# Reading a minibinder's interface, mutation by mutation

The target is an HTH asnC-type domain-containing protein from Gammaproteobacteria.

Target sequence: MKLSKTDRLLLNELQRDATRNQNELAELVGMSRTSCWRRIRDFERAGLIERRVALLNPKLAGLNIQVLLMVAMTEHTDDNRQRFERHVSLLPEVTECFSVSGERDYVLHVLVKDMESYNEFLNSKILKHPAVRSASSTFALRRVKYSTVLPLPG

Starting binder sequence: GKKVSLSVKHAKSGDLPDASLEQDAKVDRDENGERVITQDITVVLSKKTSEELAEKLLKMAEVLEKGAANESKLTIIKYN

A model of the two together, with the target as the first chain:
Amino acid sequence: MKLSKTDRLLLNELQRDATRNQNELAELVGMSRTSCWRRIRDFERAGLIERRVALLNPKLAGLNIQVLLMVAMTEHTDDNRQRFERHVSLLPEVTECFSVSGERDYVLHVLVKDMESYNEFLNSKILKHPAVRSASSTFALRRVKYSTVLPLPG
Amino acid sequence: GKKVSLSVKHAKSGDLPDASLEQDAKVDRDENGERVITQDITVVLSKKTSEELAEKLLKMAEVLEKGAANESKLTIIKYN
Repeated sequence: MKLSKTDRLLLNELQRDATRNQNELAELVGMSRTSCWRRIRDFERAGLIERRVALLNPKLAGLNIQVLLMVAMTEHTDDNRQRFERHVSLLPEVTECFSVSGERDYVLHVLVKDMESYNEFLNSKILKHPAVRSASSTFALRRVKYSTVLPLPG
Repeated sequence: GKKVSLSVKHAKSGDLPDASLEQDAKVDRDENGERVITQDITVVLSKKTSEELAEKLLKMAEVLEKGAANESKLTIIKYN
């Protein structure tokens, strides 16, 4: 999908604040109300806009422990990969999971209430899984930056 | 049985981060095919580390050590 200059303005405003009404948004980006609405629908149908959600403050939601968890698998087979990925997809504590290059196979972003919860998660859900050979935890001390605004090329 | 060891090391300055906590676990099998999990837990503290942060990291390390299923090793590295 090719994005015009106006498309980028519209998407940037939506990424920062999706609660603006159509008149406000159209005026901000220099579009008619009808064109703005139609273009947003086009982006949604094309899948460029995946969903609209509220973002929560993890600390205020009681999620005080944030971990980057690196996992290495016992065997590098398609079956092991599929089983582990399916397992992880069902874990609510895991907000992101990347298959990565290098000596490790996956990096998981984990959010939990406290260290006791993390320890239980690590031992019962990760280390017990038969595909796991090793797991390393790096604990976030402070979230210096967090942004959901993607830097659109062009 | 659970096996636990504790090590406190003093390091010379320059080569270590100001503060860190790392946990590393390996899963092996014993002669009966039973899973054996070994955890290495490392805490690094410098004199630049605030007392509050040091206490937090040590408490977090304690939880990991006490919750280890089989074998754990806790290493505390302090440097000036």

Nothing here is measured in a lab: both the structures and the effects of mutations are computed predictions.

## Leu6Val and Arg35Gln

How would you characterise the effect of Leu6Val and Arg35Gln on the starting binder? Predicted binding improves, and this variant becomes the baseline, the design on which further mutations are made. Binder position 6 has no steady target contact either way. Arg35 hydrogen-bonds to the backbone of the target's Leu127 and His129, while glutamine keeps only the Leu127 bond. The binder's Gln39 also loses its bond to the target's Asn123. Lost bonds hardly explain a gain, though removing a positive charge near the target's Lys128 may help.

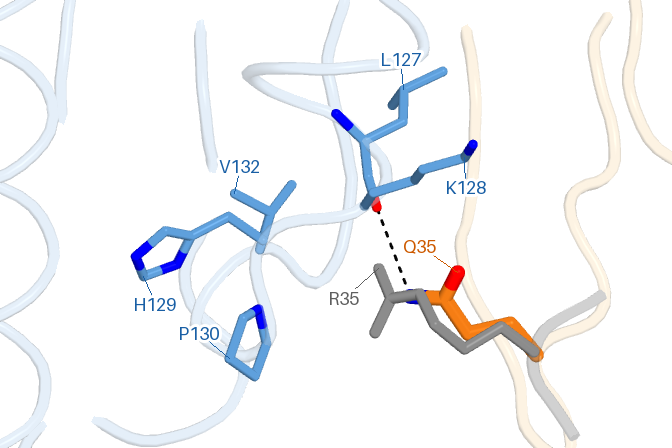
Arg35Gln, with the old side chain gray, the new one orange, and target residues including Leu127, Lys128 and His129 blue. Each close-up shows one of several predicted models, with close polar atoms joined by dashes; some don't hold up in repeat predictions, and the text doesn't count them.

## Met60Trp and Val63Asn

Do Met60Trp and Val63Asn improve complementarity with the target? No, predicted binding is about the same, and the baseline stays. Both sit on the binder's helix. Tryptophan keeps methionine's contacts with the target's Met115 and Phe139 and also reaches its Ile65, so this hydrophobic patch seems to have room for a large ring. Asn63 still touches Met115, trading contact with the target's Glu116 for a backbone hydrogen bond to its Asn119.

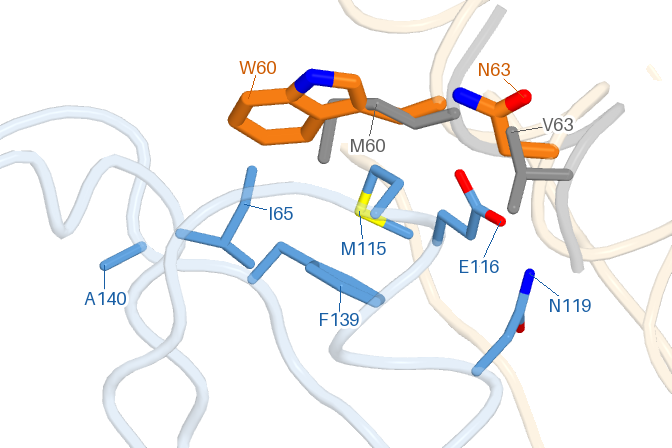
Met60Trp and Val63Asn beside the target's Ile65, Met115, Glu116, Asn119 and Phe139.

## Met60Leu and Gly67Thr

If we swap in Met60Leu and Gly67Thr, does the binder hold on any differently? Yes, its predicted hold loosens, so we keep neither. Leu60 touches the target's Met115 but no longer its Phe139, while Thr67, in a binder loop, rests against the target's Asn119, which glycine only grazes. The cost could lie in leucine's shorter reach or in losing glycine's backbone freedom.

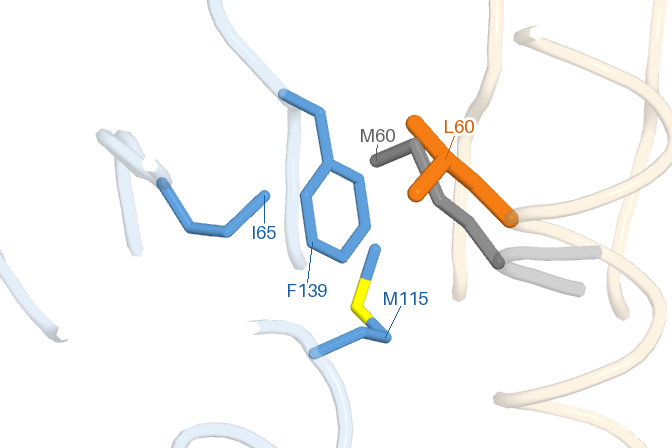
Met60Leu with the target's Ile65, Met115 and Phe139.

## Glu22Gln and Val63Gln

In which direction do Glu22Gln and Val63Gln shift affinity? Neither; predicted affinity is about level, and the baseline stands. On the binder's second strand, Gln22 keeps glutamate's packing and hydrogen bond with the target's Thr138 and adds a bond to the backbone of its Ser137, suggesting that the negative charge is dispensable. Gln63 makes the same contacts as Asn63.

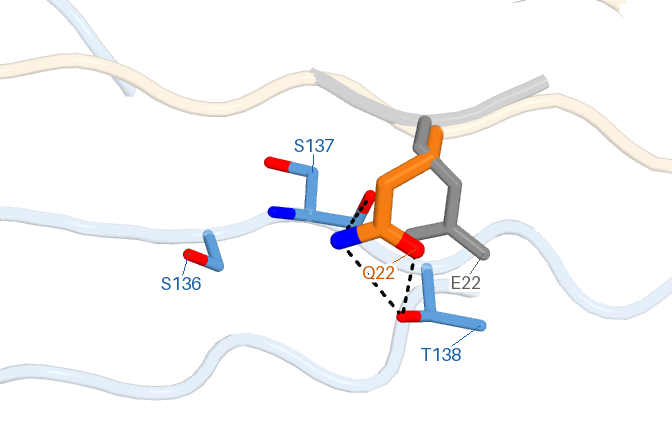
Glu22Gln alongside the target's Ser136, Ser137 and Thr138.

## Ala25Gly and Gln35Val

Do Ala25Gly and Gln35Val weaken binding? No, modelled binding looks unaffected, and neither is carried forward. Gly25 loses alanine's contact with the target's Leu127 but keeps the backbone hydrogen bond with its Ala135, which needs no side chain. Val35 gives up glutamine's bond to Leu127. Either these losses matter little, or a new contact between the binder's Gln23 and the target's Leu122 offsets them.

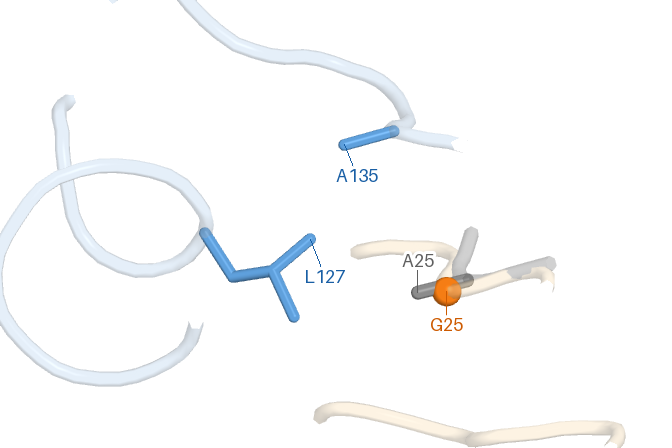
Ala25Gly next to the target's Leu127 and Ala135.

## Ala19Val and Leu21Ala

Do Ala19Val and Leu21Ala weaken or strengthen the association? They are predicted to weaken it, and are set aside. On the binder's second strand, Val19 gains packing against the target's Leu141, but Ala21 scarcely reaches the target's Phe139, where leucine sits snugly. Covering that aromatic ring appears to be worth more than the new contact.

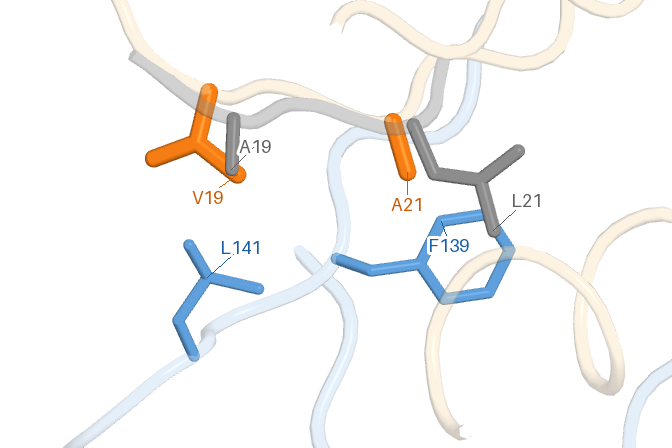
Leu21Ala and Ala19Val with the target's Phe139 and Leu141.

## Gln23Leu and Met60Lys

What do Gln23Leu and Met60Lys do to binding? They leave it roughly unchanged in the prediction, so the baseline remains. Leu23 loses glutamine's side-chain hydrogen bonds to the target's Ser137, keeps the backbone pairing, and meets the target's Leu122. Lys60 retains the target's Met115 but loses its Phe139, which now forms a backbone hydrogen bond with the binder's Leu21. Gains along the strand may balance the loss on the helix.

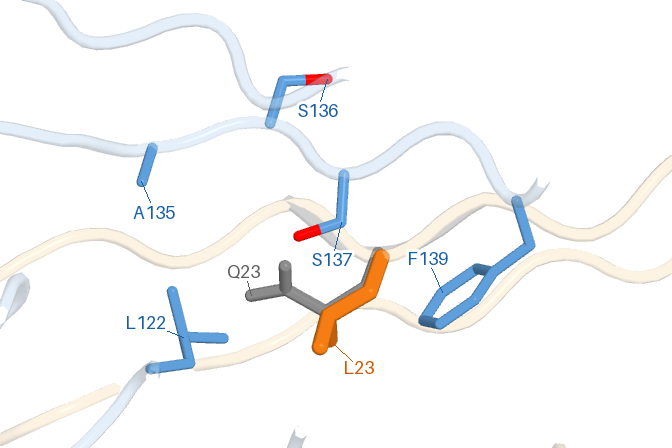
Gln23Leu among the target's Leu122, Ser137 and Phe139.

## Glu22Leu and Ala25Val

Do Glu22Leu and Ala25Val make for a better fit at the interface? Yes, computed binding improves, and both enter the baseline. Leu22 gives up glutamate's hydrogen bond and packing with the target's Thr138. Val25, like alanine, pairs with the target's Ala135 and touches its Leu127, and the binder's Ala68 now meets the target's Asn123. Valine suits strands and offers more hydrophobic surface, making it the likelier contributor, though it is not tested alone.

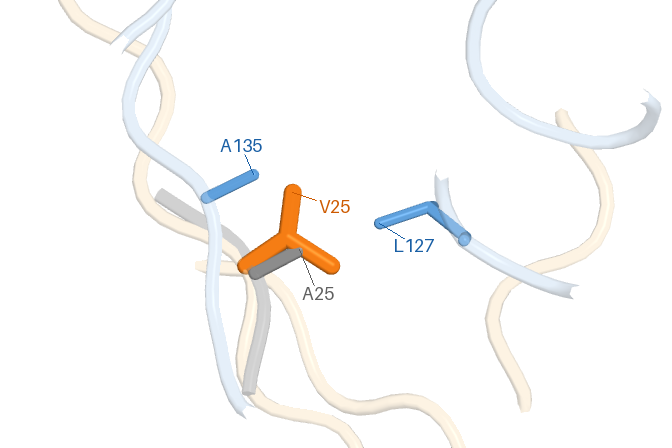
Ala25Val beside the target's Leu127 and Ala135.

## Asp24Glu and Met60Ile

With Asp24Glu and Met60Ile swapped in, does the binder's grip change? Yes, it is predicted to slacken, and both are dropped. In the baseline, Asp24 forms a salt bridge with the target's Arg104 and a hydrogen bond to its Ser136. Glutamate, equally charged but one carbon longer, makes neither. Ile60 still touches the target's Met115 and Phe139, so suspicion falls mainly on the lost polar contacts.

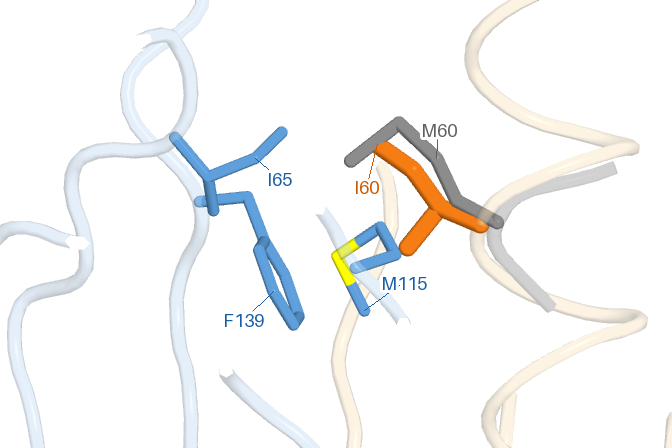
Met60Ile with the target's Ile65, Met115 and Phe139.

## Leu21Ala and Gln23Thr

Which way do Leu21Ala and Gln23Thr move affinity? Sharply downward in the prediction, so the baseline stays. Ala21 again all but loses the target's Phe139. Thr23 keeps its backbone pairing with the target's Ser137 and adds a backbone bond to its Ser136, but lacks glutamine's side-chain bond to Ser137. Two losses on one strand may compound each other.

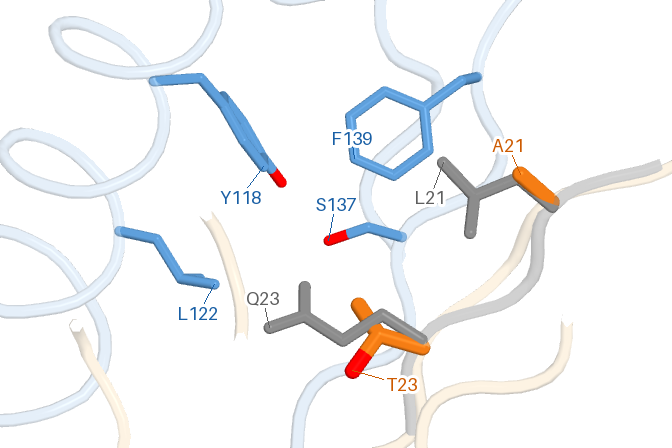
Gln23Thr and Leu21Ala near the target's Tyr118, Leu122, Ser137 and Phe139.

## Gln23Gly and Asp24Leu

Is binding any weaker with Gln23Gly and Asp24Leu? Yes, it is predicted to be far weaker, and neither is kept. The binder cannot be placed reliably on the target, so its new contacts are unknown. Glycine and leucine cannot supply the old side-chain bonds to the target's Ser137, Ser136 and Arg104, and glycine may also loosen the strand.

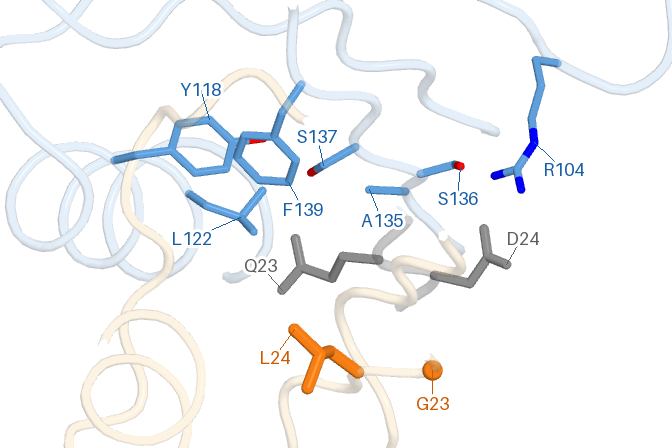
Gln23Gly and Asp24Leu, laid onto the baseline's pose, near the target's Arg104, Ser136 and Ser137.

## Met60His and Ala68Ile

Is the association stronger or weaker with Met60His and Ala68Ile? Weaker, as modelled, and the baseline is retained. His60 keeps the target's Met115 but loses its Phe139. In the binder's loop, Ile68 stays against the target's Asn123, adds a backbone bond to it and reaches its Lys128, yet the binder's Val27 and Ile37 both leave the target's Leu127. The added loop contacts apparently do not repay the lost hydrophobic packing.

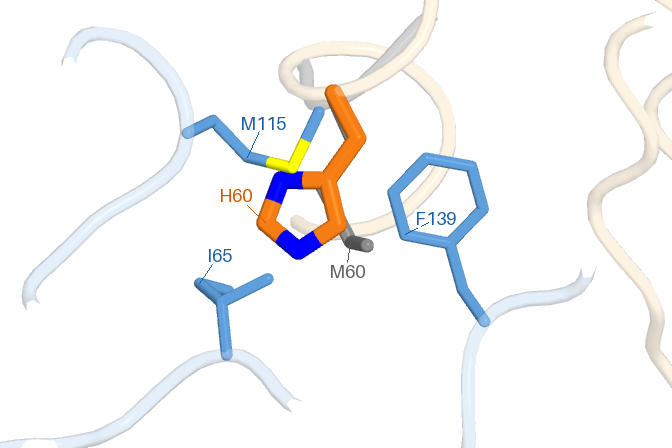
Met60His beside the target's Ile65, Met115 and Phe139.

## Gln35Arg and Gly67Lys

How does binding fare with Gln35Arg and Gly67Lys? It is predicted to suffer, so we discard the pair. Lys67 packs against the target's Asn119 and forms a salt bridge with its Glu120. Arg35 keeps the bond to the target's Leu127 backbone but loses contact with its Lys128, and the binder's Ile37 slips off Leu127. A new salt bridge is no guarantee of a better design.

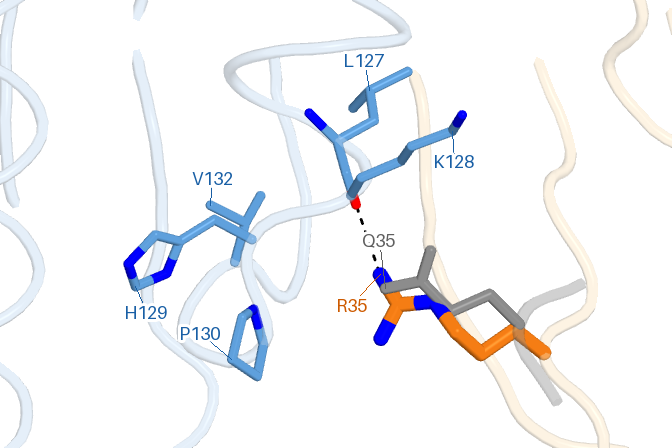
Gln35Arg near the target's Leu127, Lys128 and His129.

## Gln23Val and Gly67Leu

Do Gln23Val and Gly67Leu improve the match between the two surfaces? No, predicted binding worsens, and the baseline stands. Val23 keeps the backbone pairing with the target's Ser137 and touches its Phe139, but has no side-chain hydrogen bond to offer. Leu67 meets the target's Glu116 and Asn119, while the binder's Leu64 shifts from Phe139 to Asn119. Each replacement of Gly67 accompanies a decline, though always alongside another mutation.

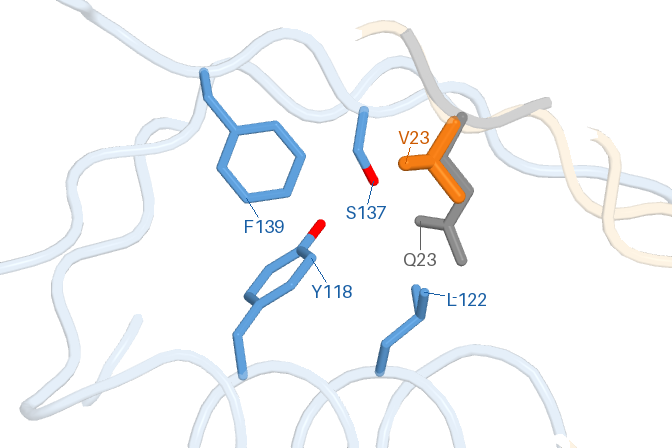
Gln23Val among the target's Tyr118, Leu122, Ser137 and Phe139.

## Val25Pro and Gln35Arg

If we introduce Val25Pro and Gln35Arg, does the binder hold the target differently? Yes, its predicted hold is far poorer, and neither is adopted. The contacts explain little: Pro25 still touches the target's Leu127 and pairs with its Ala135, and Arg35 again loses the target's Lys128. Proline lacks an amide hydrogen and restricts the backbone, so it plausibly strains the strand.

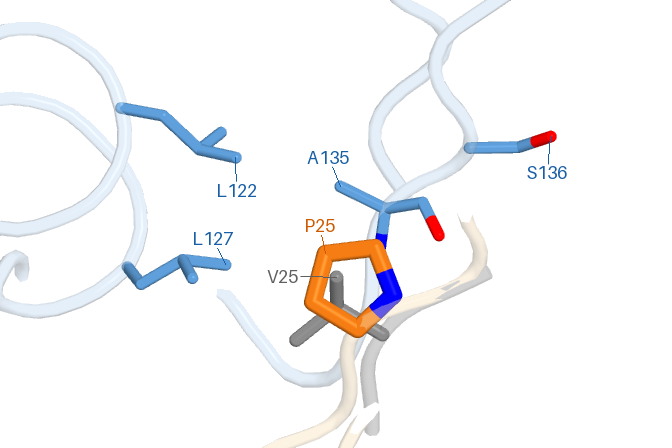
Val25Pro with the target's Leu122, Leu127, Ala135 and Ser136.

## Gln35Asp and Val63His

Where would you expect Gln35Asp and Val63His to take affinity? Neither up nor down; computed affinity is about the same, and the baseline remains. Asp35 loses glutamine's contacts with the target's Leu127 and Lys128, but the binder's Arg29 now bonds to the target backbone at Leu127 and His129, perhaps compensating. His63 keeps the target's Met115 and exchanges its Glu116 for a backbone bond to its Asn119.

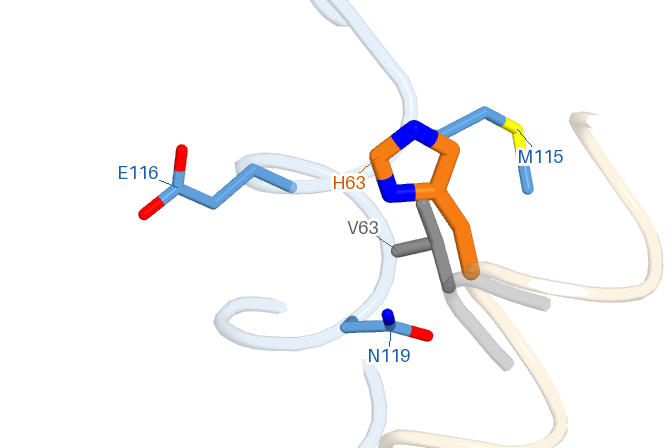
Val63His beside the target's Met115, Glu116 and Asn119.

## Met60Tyr and Val63Tyr

Do Met60Tyr and Val63Tyr weaken binding? Yes, in the prediction they do, and we keep neither. Tyr63 makes the same contacts as the tolerated His63. Tyr60 touches the target's Ile65 and Met115, as tryptophan does, but misses its Phe139. That gap may matter, as may the bulk of two neighbouring rings on one helix.

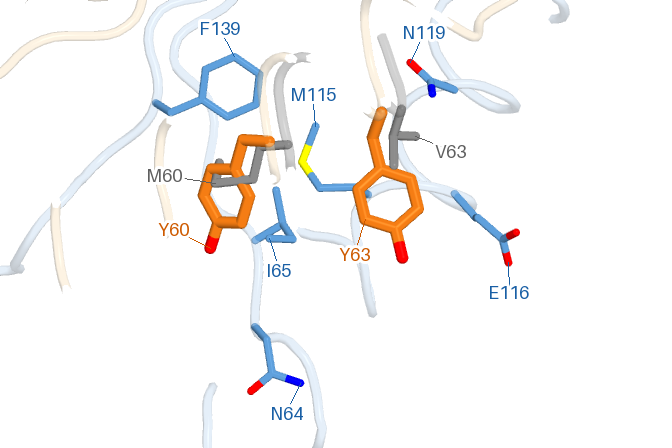
Met60Tyr and Val63Tyr with the target's Ile65, Met115, Asn119 and Phe139.

## Val27Leu and Ile37Tyr

Do Val27Leu and Ile37Tyr strengthen or weaken the association? The modelled association weakens, so the baseline stays. Leu27 keeps its backbone pairing with the target's Arg133 but leaves its Leu127. On the binder's third strand, Tyr37 touches that leucine and bonds to its backbone, while Gln35 loses its target contacts. Larger side chains may crowd a corner that suits compact, beta-branched ones.

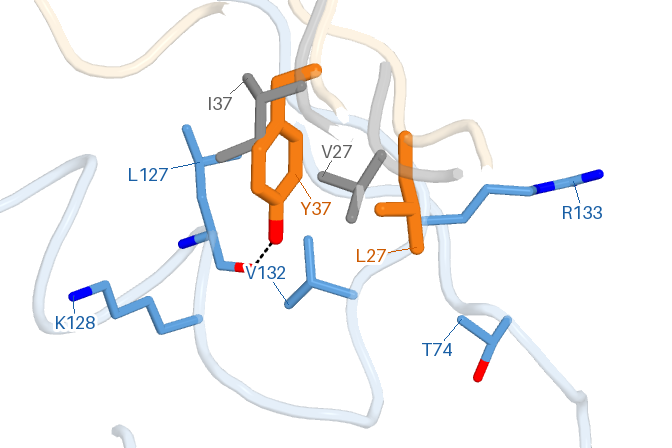
Val27Leu and Ile37Tyr around the target's Leu127, Lys128 and Arg133.

## Leu22Glu and Glu65Leu

How would you describe binding after Leu22Glu and Glu65Leu? It is predicted to improve, and both join the baseline. Restored Glu22 regains its hydrogen bond and packing with the target's Thr138, which leucine only brushes. Binder position 65 has no steady target contact before or after, so any effect there is presumably indirect. The recovered bond is a plausible explanation, but the two mutations are not separated.

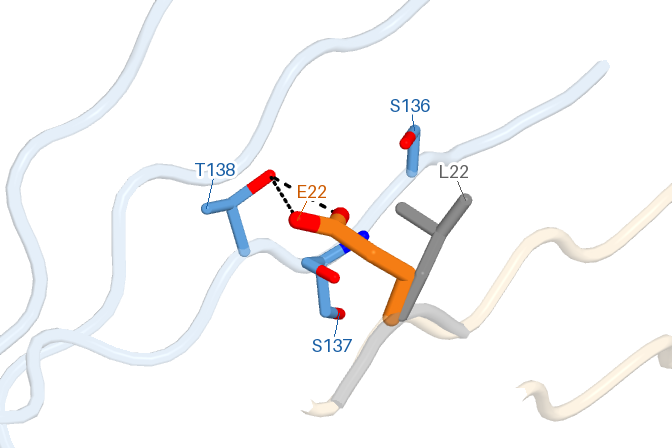
Leu22Glu alongside the target's Ser136, Ser137 and Thr138.

## What does this target want from a binder?

The best design overall carries Leu6Val, Ala25Val, Arg35Gln and Glu65Leu. Its predicted binding is far better than the starting binder's, and its interface is modelled with confidence.

Final binder sequence: GKKVSVSVKHAKSGDLPDASLEQDVKVDRDENGEQVITQDITVVLSKKTSEELAEKLLKMAEVLLKGAANESKLTIIKYN

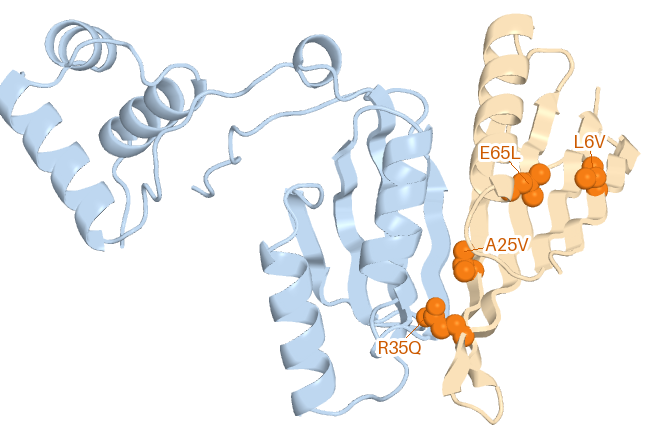
The final complex, with the target pale blue, the binder pale orange, and side chains that differ from the start as orange spheres.

The predictions favor a binder strand whose positions 23, 25 and 27 pair backbone to backbone with the target's Ser137, Ala135 and Arg133. Because mutations come in pairs, individual side-chain preferences are inferences. Along that strand, they point to leucine at 21 for the target's Phe139, a hydrogen-bonding residue at 22 for its Thr138, glutamine at 23 for its Ser137, and a short aspartate at 24 for its Arg104 and Ser136. Valines at 25 and 27 cover the target's Leu127, whose backbone bonds to the binder's Gln35.

On the binder's helix, the favored arrangement sets hydrophobic Met60 and Leu64 against the target's Met115 and Phe139. Tryptophan appears tolerable at 60, and position 63 accepts several polar residues.

The predictions argue against shrinking binder residue 21, putting glycine, threonine or valine at 23, replacing Asp24, placing proline at 25, returning arginine to 35, or enlarging 27 and 37 together. They also favor leaving Gly67 alone, even when a larger residue there would add contacts.